# Designing a minibinder for a cupin domain-containing protein from Streptosporangiaceae

Target sequence: EVVTFRHPGGGSARLLVGTDAPAILELWDWRLGPGEHHDGDAHPAGTREMLTVLEGQLTLSVYGRSHVVGPGEAVVFSADRPHRYANEHDEPLRFVMVVTEPPAPPDVLAENPHMTDE

Starting binder sequence: EEEEEEAELELLPAETEDNVQRFSFYQKDADGDDNKIIFSERYNPGDNTLTLTLERYDADGNLLAAFTVTIEL

Here is the predicted structure of the unmutated complex.
């Protein structure tokens, strides 16, 4: 369990599991208290995030507008741009975040030799 | 007229069976082919926990990565 930040109102983000490069696949457990928000910086090109709400109401701001996601709902968006998670309601918000990236390109330092093994 | 990358929110339909709810979506790999991402939640009423499973498959259906973790509700 890794806590990456905490808010004075009790908000936090915990990385539950994740891979290293080249293929990022991460699972996060988020909490935001009433009135709290978190501004996300643009991730690498092609990064996608899935958000699914366990408790409360999530306001996701991306693509120049806000979207409200409620319990049992899931959304996916392109996270290679600025975005914001917010709790604009009176109850605690808890949501799960999945982060995926394209793998890094293969290393092509060596040419692809024809391996005739005899 | 120039097409931009997709700048849209995708609402995922839930696939539900018993205490399991599943969502899936795609992530491009380095070659531009789709990897399928499957996220599952299984509610455990005996201890009020949620078991989360996350899987990534390549375009041929081979499993590339899988995780399972249980969180308290």
């Amino acid at each position: 369990e890794v806590v990456t930040f905490r808010h004075p109102g009790g908000g936090s983000a915990r990385l539950l599991v994740g891979t290293d490069a080249p293929a990022i696949l991460e699972l996060w457990d988020w909490r935001l208290g009433p009135g709290e928000h978190h501004d996300g910086d643009a991730h690498p090109a092609g990064t996608r995030e899935m958000l699914t709400v366990l408790e409360g109401q999530l306001t996701l701001s991306v693509y120049g507008r806000s979207h409200v996601v409620g319990p049992g709902e899931a959304v996916v968006f392109s996270a290679d741009r600025p975005h914001r998670y917010a709790n604009e309601h009176d109850e605690p918000l808890r949501f799960v975040m999945v982060v995926t990236e394209p793998p890094a390109p293969p290393d092509v330092l060596a040419e692809n030799p024809h391996m005739t093994d005899e | 007229e120039e097409e931009e990358e997709e700048a849209e929110l995708e609402l995922l339909p839930a696939e539900t069976e018993d205490n399991v709810q599943r969502f899936s979506f795609y992530q491009k790999d380095a070659d531009g082919d789709d990897n399928k991402i499957i996220f599952s939640e299984r509610y455990n009423p005996g201890d009020n926990t949620l078991t989360l499973t996350l899987e990534r498959y390549d375009a041929d259906g081979n499993l590339l990565a899988a995780f399972t973790v249980t969180i308290e509700l």

All structures and binding changes here are computed predictions, not laboratory measurements.

## Variant 1

Is predicted binding tighter, looser or the same after changing the binder's Phe39 to Lys?

Looser. On strand 4, Phe39 rests against the target's Leu27, Met50, Thr52, Val96 and Val98. Lysine hydrogen-bonds to Thr52 but loses Leu27 and Val96, and its charge probably suits this greasy patch poorly. The starting binder remains the best design so far.

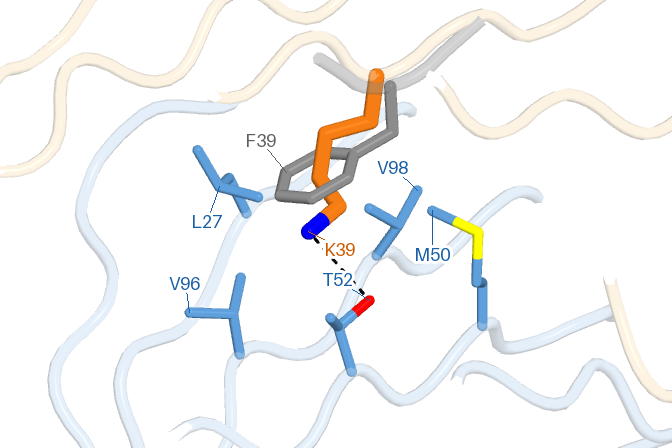
Phe39 to Lys, with the old side chain gray, the new one orange, and target Leu27, Met50, Thr52, Val96 and Val98 blue. In every panel, a dashed line is a polar contact in that particular model; a bond that most other predictions lack is treated as absent in the text.

## Variant 2

Does Leu9 to Phe leave predicted binding unchanged?

Yes, essentially. This loop residue already touches the target's His67 and Val75. The ring also reaches Leu60, Val62 and Tyr63, among others, but the broader contact brings no clear benefit. Leu9 stays.

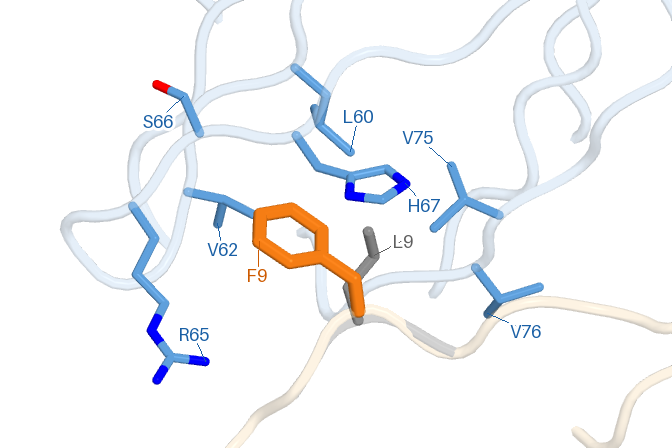
Leu9 to Phe near target Leu60, Val62, His67 and Val75.

## Variant 3

Are Glu8 to Leu, Phe23 to Ile and Arg56 to Phe together expected to make the binder less effective?

Yes, so all are dropped. Loop residue Leu8 gains a backbone hydrogen bond to target Ser78, and Ile23 on strand 3 reaches target Met50. On strand 5, however, Phe56 cannot make arginine's hydrogen bonds to the target backbone at Ile24 and Glu101. That loss may contribute, though no replacement is isolated.

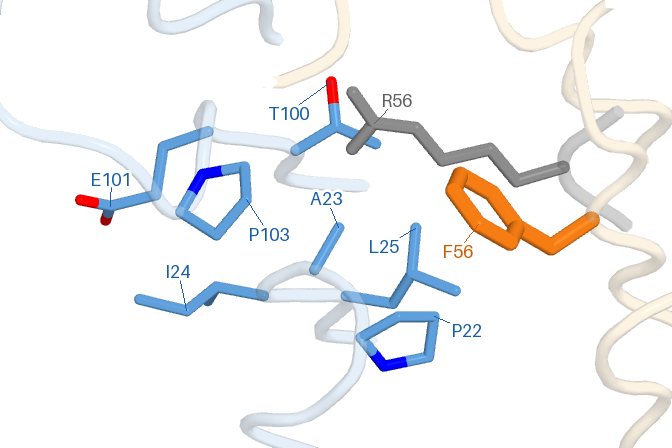
Arg56 to Phe near target Ala23, Ile24, Leu25 and Glu101.

## Variant 4

What is the predicted verdict on Gln27 to Asn, Leu52 to Phe and Leu73 to Ile: tighter, looser or the same?

About the same, and none is kept. Asn27 on strand 3 preserves hydrogen bonds to the target's Gly46 and Thr100. Phe52 on strand 5 adds contact with target Leu16, while loop residue 73 remains peripheral.

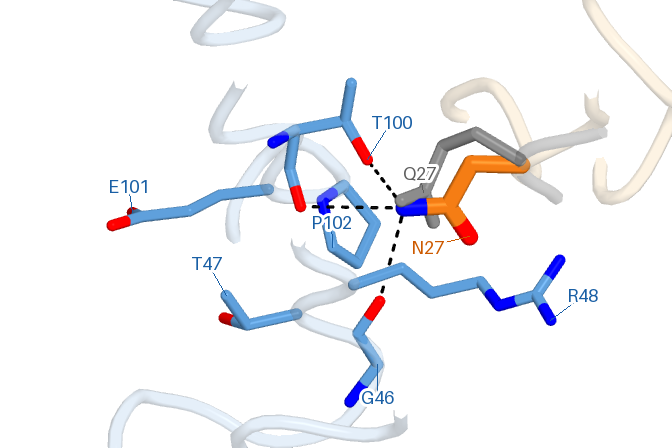
Gln27 to Asn near target Gly46, Arg48 and Thr100.

## Variant 5

Do Glu10 to Arg, Ile71 to Phe and Glu72 to Ile leave modelled binding unchanged?

No, it goes down, and all are discarded. On strand 1, Glu10's salt bridge with target Arg48 becomes a meeting of positive charges, a plausible cause. On strand 6, Phe71 gains contact with target Leu54 and Arg94, but Ile72 loses a backbone hydrogen bond to Arg94.

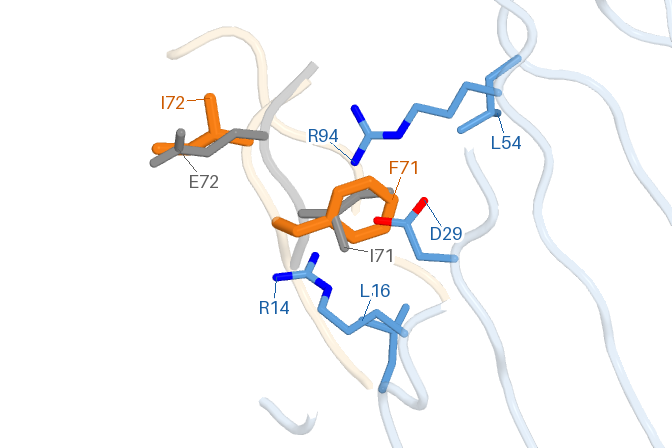
Ile71 to Phe and Glu72 to Ile near target Leu16, Leu54 and Arg94.

## Variant 6

Do Ala7 to Tyr, Leu12 to Tyr and Leu52 to Phe make a less effective binder in the prediction?

Yes, and none is retained. Loop residue 7 trades target Tyr63 for Arg65. On strand 1, Tyr12 keeps its backbone pairing but loses leucine's packing against target Met50 and Ala74. Phe52 was tolerated in variant 4, so suspicion falls on the tyrosines.

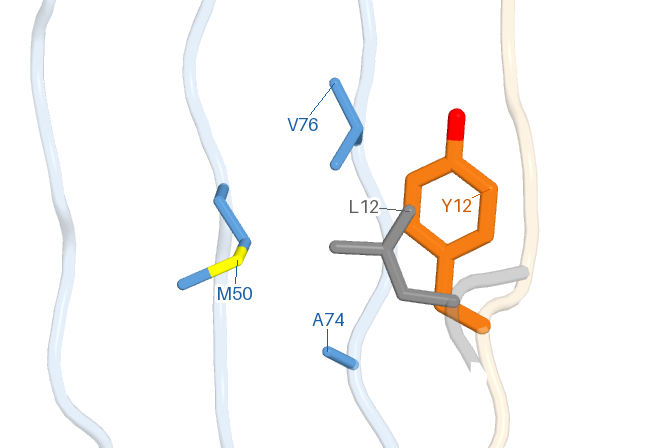
Leu12 to Tyr near target Met50, Ala74 and Val76.

## Variant 7

With Phe23 to Arg, Tyr26 to Asp and Gln27 to Met, is computed binding tighter, looser or the same?

About the same, so strand 3 stays as it is. Arg23 adds a hydrogen bond to target Gly72, and Asp26 preserves the backbone bond to target Arg48. Met27 exchanges glutamine's hydrogen bonds for wider packing. Gains and losses may cancel.

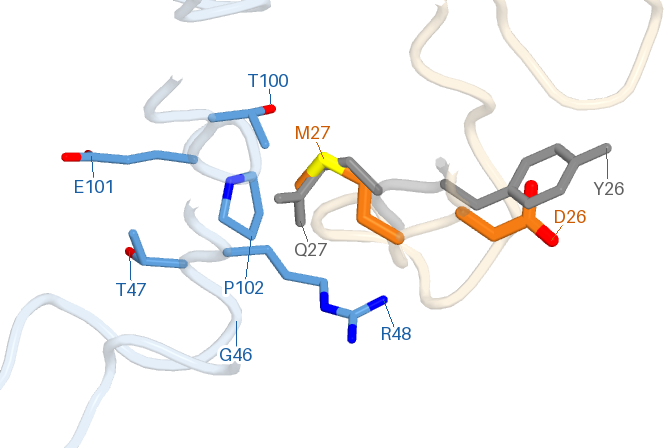
Gln27 to Met and Tyr26 to Asp near target Gly46, Arg48 and Thr100.

## Variant 8

Is predicted binding unchanged by Ala65 to Thr?

Yes, roughly. On strand 6, threonine meets target Leu25, which alanine only grazes. Meanwhile, the binder's Phe67 loses that same contact, possibly offsetting the gain. Ala65 stays.

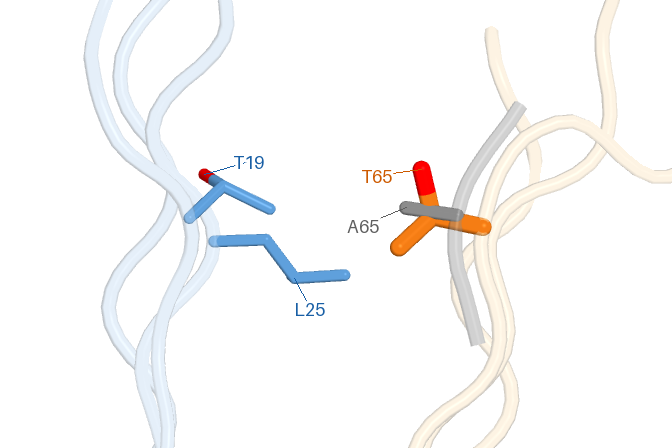
Ala65 to Thr near target Thr19 and Leu25.

## Variant 9

Is Leu50 to Phe expected to render the binder less effective?

No, about equally effective. Either side chain on strand 5 lies against target Leu54, and the ring finds no new partner. Leu50 stays.

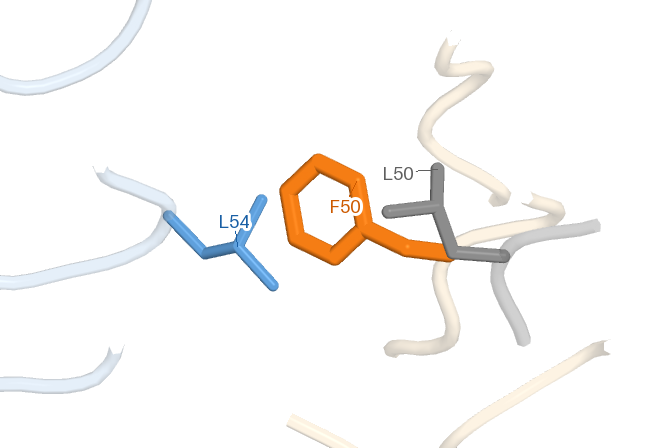
Leu50 to Phe beside target Leu54.

## Variant 10

Does the prediction call Leu11 to Arg tighter, looser or the same?

Tighter. Leucine on strand 1 only brushes the target's Ala74 and Val75. Arginine lies against Val75 and forms a salt bridge with target Glu73, so length and complementary charge probably both help. This becomes the best design so far.

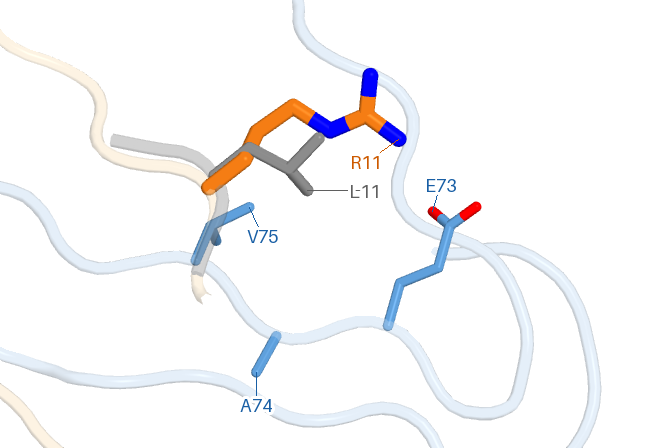
Leu11 to Arg near target Glu73, Ala74 and Val75.

## Variant 11

With Arg11 in place, does Ala30 to Pro leave predicted binding unchanged?

Yes, more or less. The loop alanine scarcely reaches target Pro103, and proline makes no lasting contact, so little is at stake. Ala30 stays.

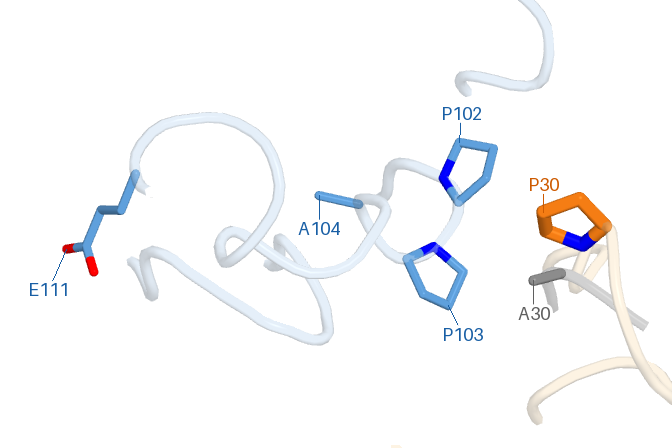
Ala30 to Pro near target Pro102, Pro103 and Ala104.

## Variant 12

Does Phe23 to Leu make the modelled binder less effective?

Yes, so Phe23 stays. Leucine keeps the contact with target Ala74 and adds Met50, as isoleucine did in variant 3. The contacts do not explain the decline.

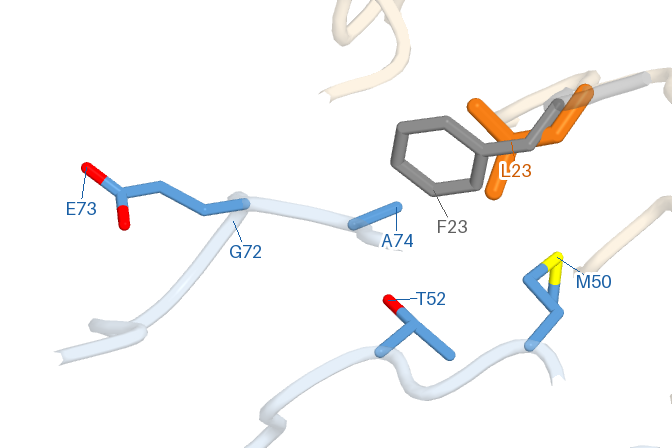
Phe23 to Leu near target Met50, Thr52 and Ala74.

## Variant 13

Taking Leu9 to Phe, Glu10 to Ala and Phe23 to Tyr together, is predicted binding tighter, looser or the same?

Looser, and all are set aside. Phe9, neutral alone earlier, reaches target Leu60 and Phe77, while Tyr23 adds target Thr52. Ala10 keeps its backbone pairing with target Val76 but forfeits the Arg48 salt bridge. As in variant 5, that loss is suspect, though Tyr23 could also contribute.

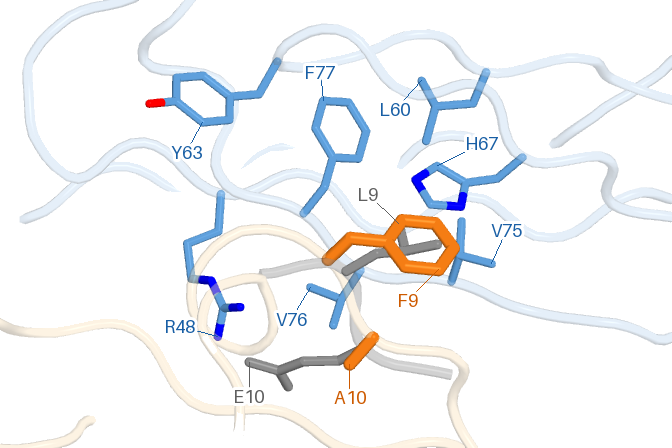
Leu9 to Phe and Glu10 to Ala near target Arg48, His67, Val75 and Val76.

## Variant 14

Do Leu54 to Phe, Phe67 to Leu and Ile71 to Met leave computed binding unchanged?

No, it goes up. Phe54 on strand 5 trades target Leu27 for Thr100, keeping Leu25 and Val98. On strand 6, Leu67 releases target Thr19 but holds Val17 and Leu25, while Met71 extends from Leu16 to Asp29. Redistributing bulk may improve the fit, though no single replacement can be credited. All three join Arg11 in the best design so far.

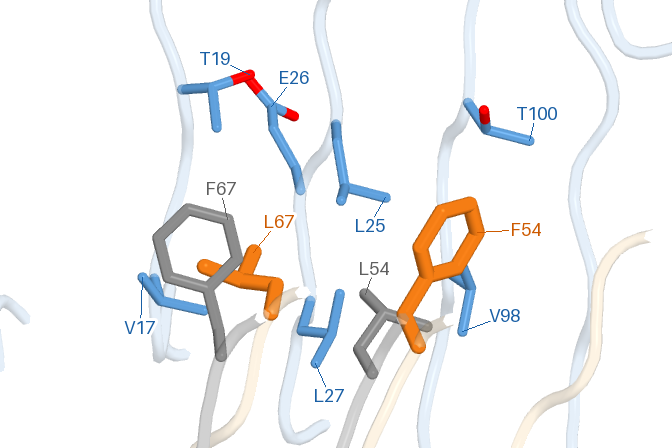
Phe67 to Leu and Leu54 to Phe near target Val17, Leu25, Val98 and Thr100.

## Variant 15

Is Arg42 to Glu predicted to leave the binder less effective?

No, about equally effective. Neither side chain on strand 4 steadily touches the target, which probably explains why reversing the charge matters little. Arg42 stays.

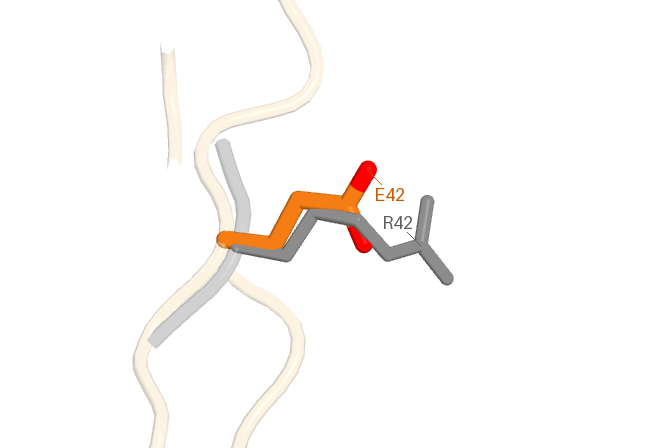
Arg42 to Glu, with no target residue close enough to be drawn.

## Variant 16

What is the computed verdict on Leu67 to Gly: tighter, looser or the same?

Looser. Glycine gives up leucine's packing on the target's Val17 and Leu25, and its flexibility may unsettle strand 6. The binder's Phe54 picks up Val17 but loses Val98. Leu67 stays.

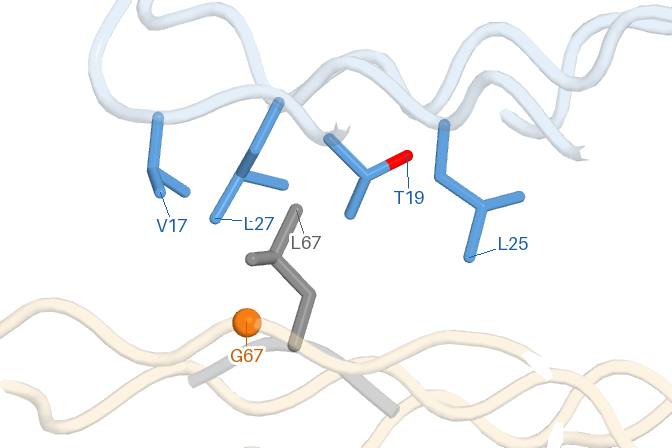
Leu67 to Gly near target Val17, Thr19 and Leu25.

## Variant 17

Is predicted binding unchanged after Glu6 to Ile, Phe39 to Leu and Met71 to Ile?

No, it goes down, and none is adopted. Loop residue 6 has little contact either way, and Ile71 gives up target Asp29. Leu39 loses the target's Leu27, Thr52 and Val96. Alongside variant 1, this suggests that position 39 needs the ring's breadth as well as nonpolar character.

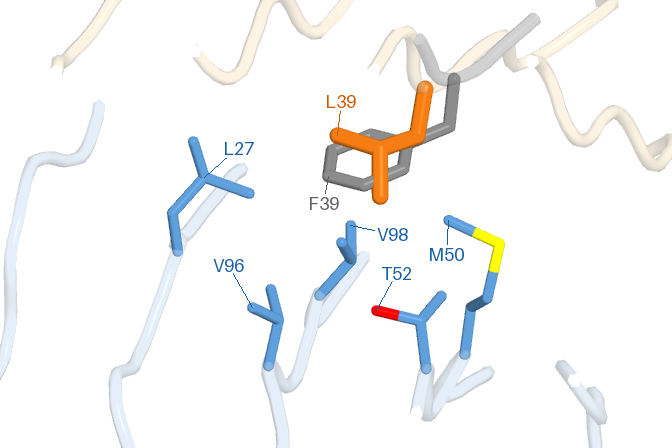
Phe39 to Leu near target Leu27, Met50, Thr52, Val96 and Val98.

## Variant 18

Would Val69 to Thr render the binder less effective in the model?

No, about equally effective. Threonine resembles valine in shape and keeps this strand 6 position against the target's Leu16 and Val17. Val69 stays.

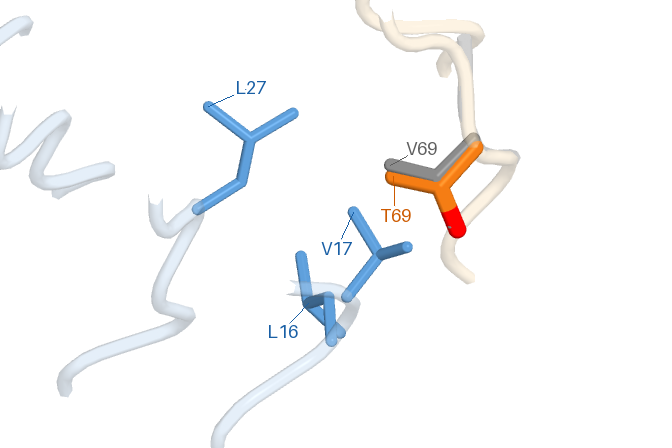
Val69 to Thr near target Leu16 and Val17.

## What the target wants

The best design overall is variant 14, carrying Leu11 to Arg, Leu54 to Phe, Phe67 to Leu and Ile71 to Met. It has a confidently modelled interface and is predicted to bind better than the start.

Final binder sequence: EEEEEEAELERLPAETEDNVQRFSFYQKDADGDDNKIIFSERYNPGDNTLTLTFERYDADGNLLAALTVTMEL

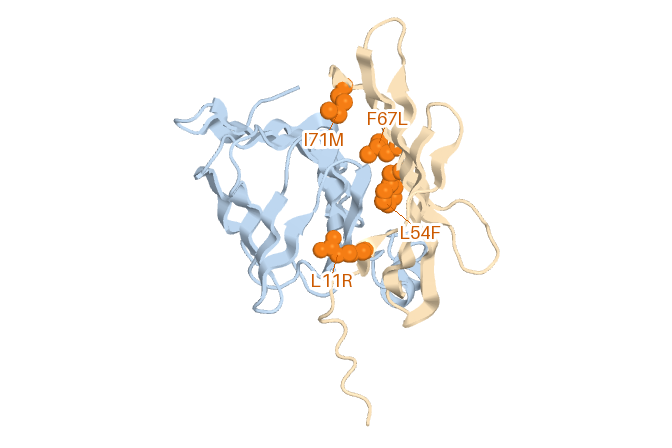
The final complex, with the target pale blue, the binder pale orange, and side chains that differ from the start as orange spheres.

The predictions favor broad nonpolar coverage of the target's strands. The binder's Phe39 spans the patch around target Met50 and Val98, and Leu67 covers Val17 and Leu25. Phe54 and Met71 are supported only as a set with Leu67.

Along the binder's strand 1, the predictions favor backbone pairing with target Ala74 and Val76, a compact nonpolar Leu12, and matched charges: Arg11 for target Glu73 and probably Glu10 for target Arg48.

They argue against lysine or leucine at binder position 39, leucine at 23, glycine at 67 and, less certainly, removing the acid at 10 or the arginine at 56. Extra bulk at 9 or 50 brings no clear predicted gain.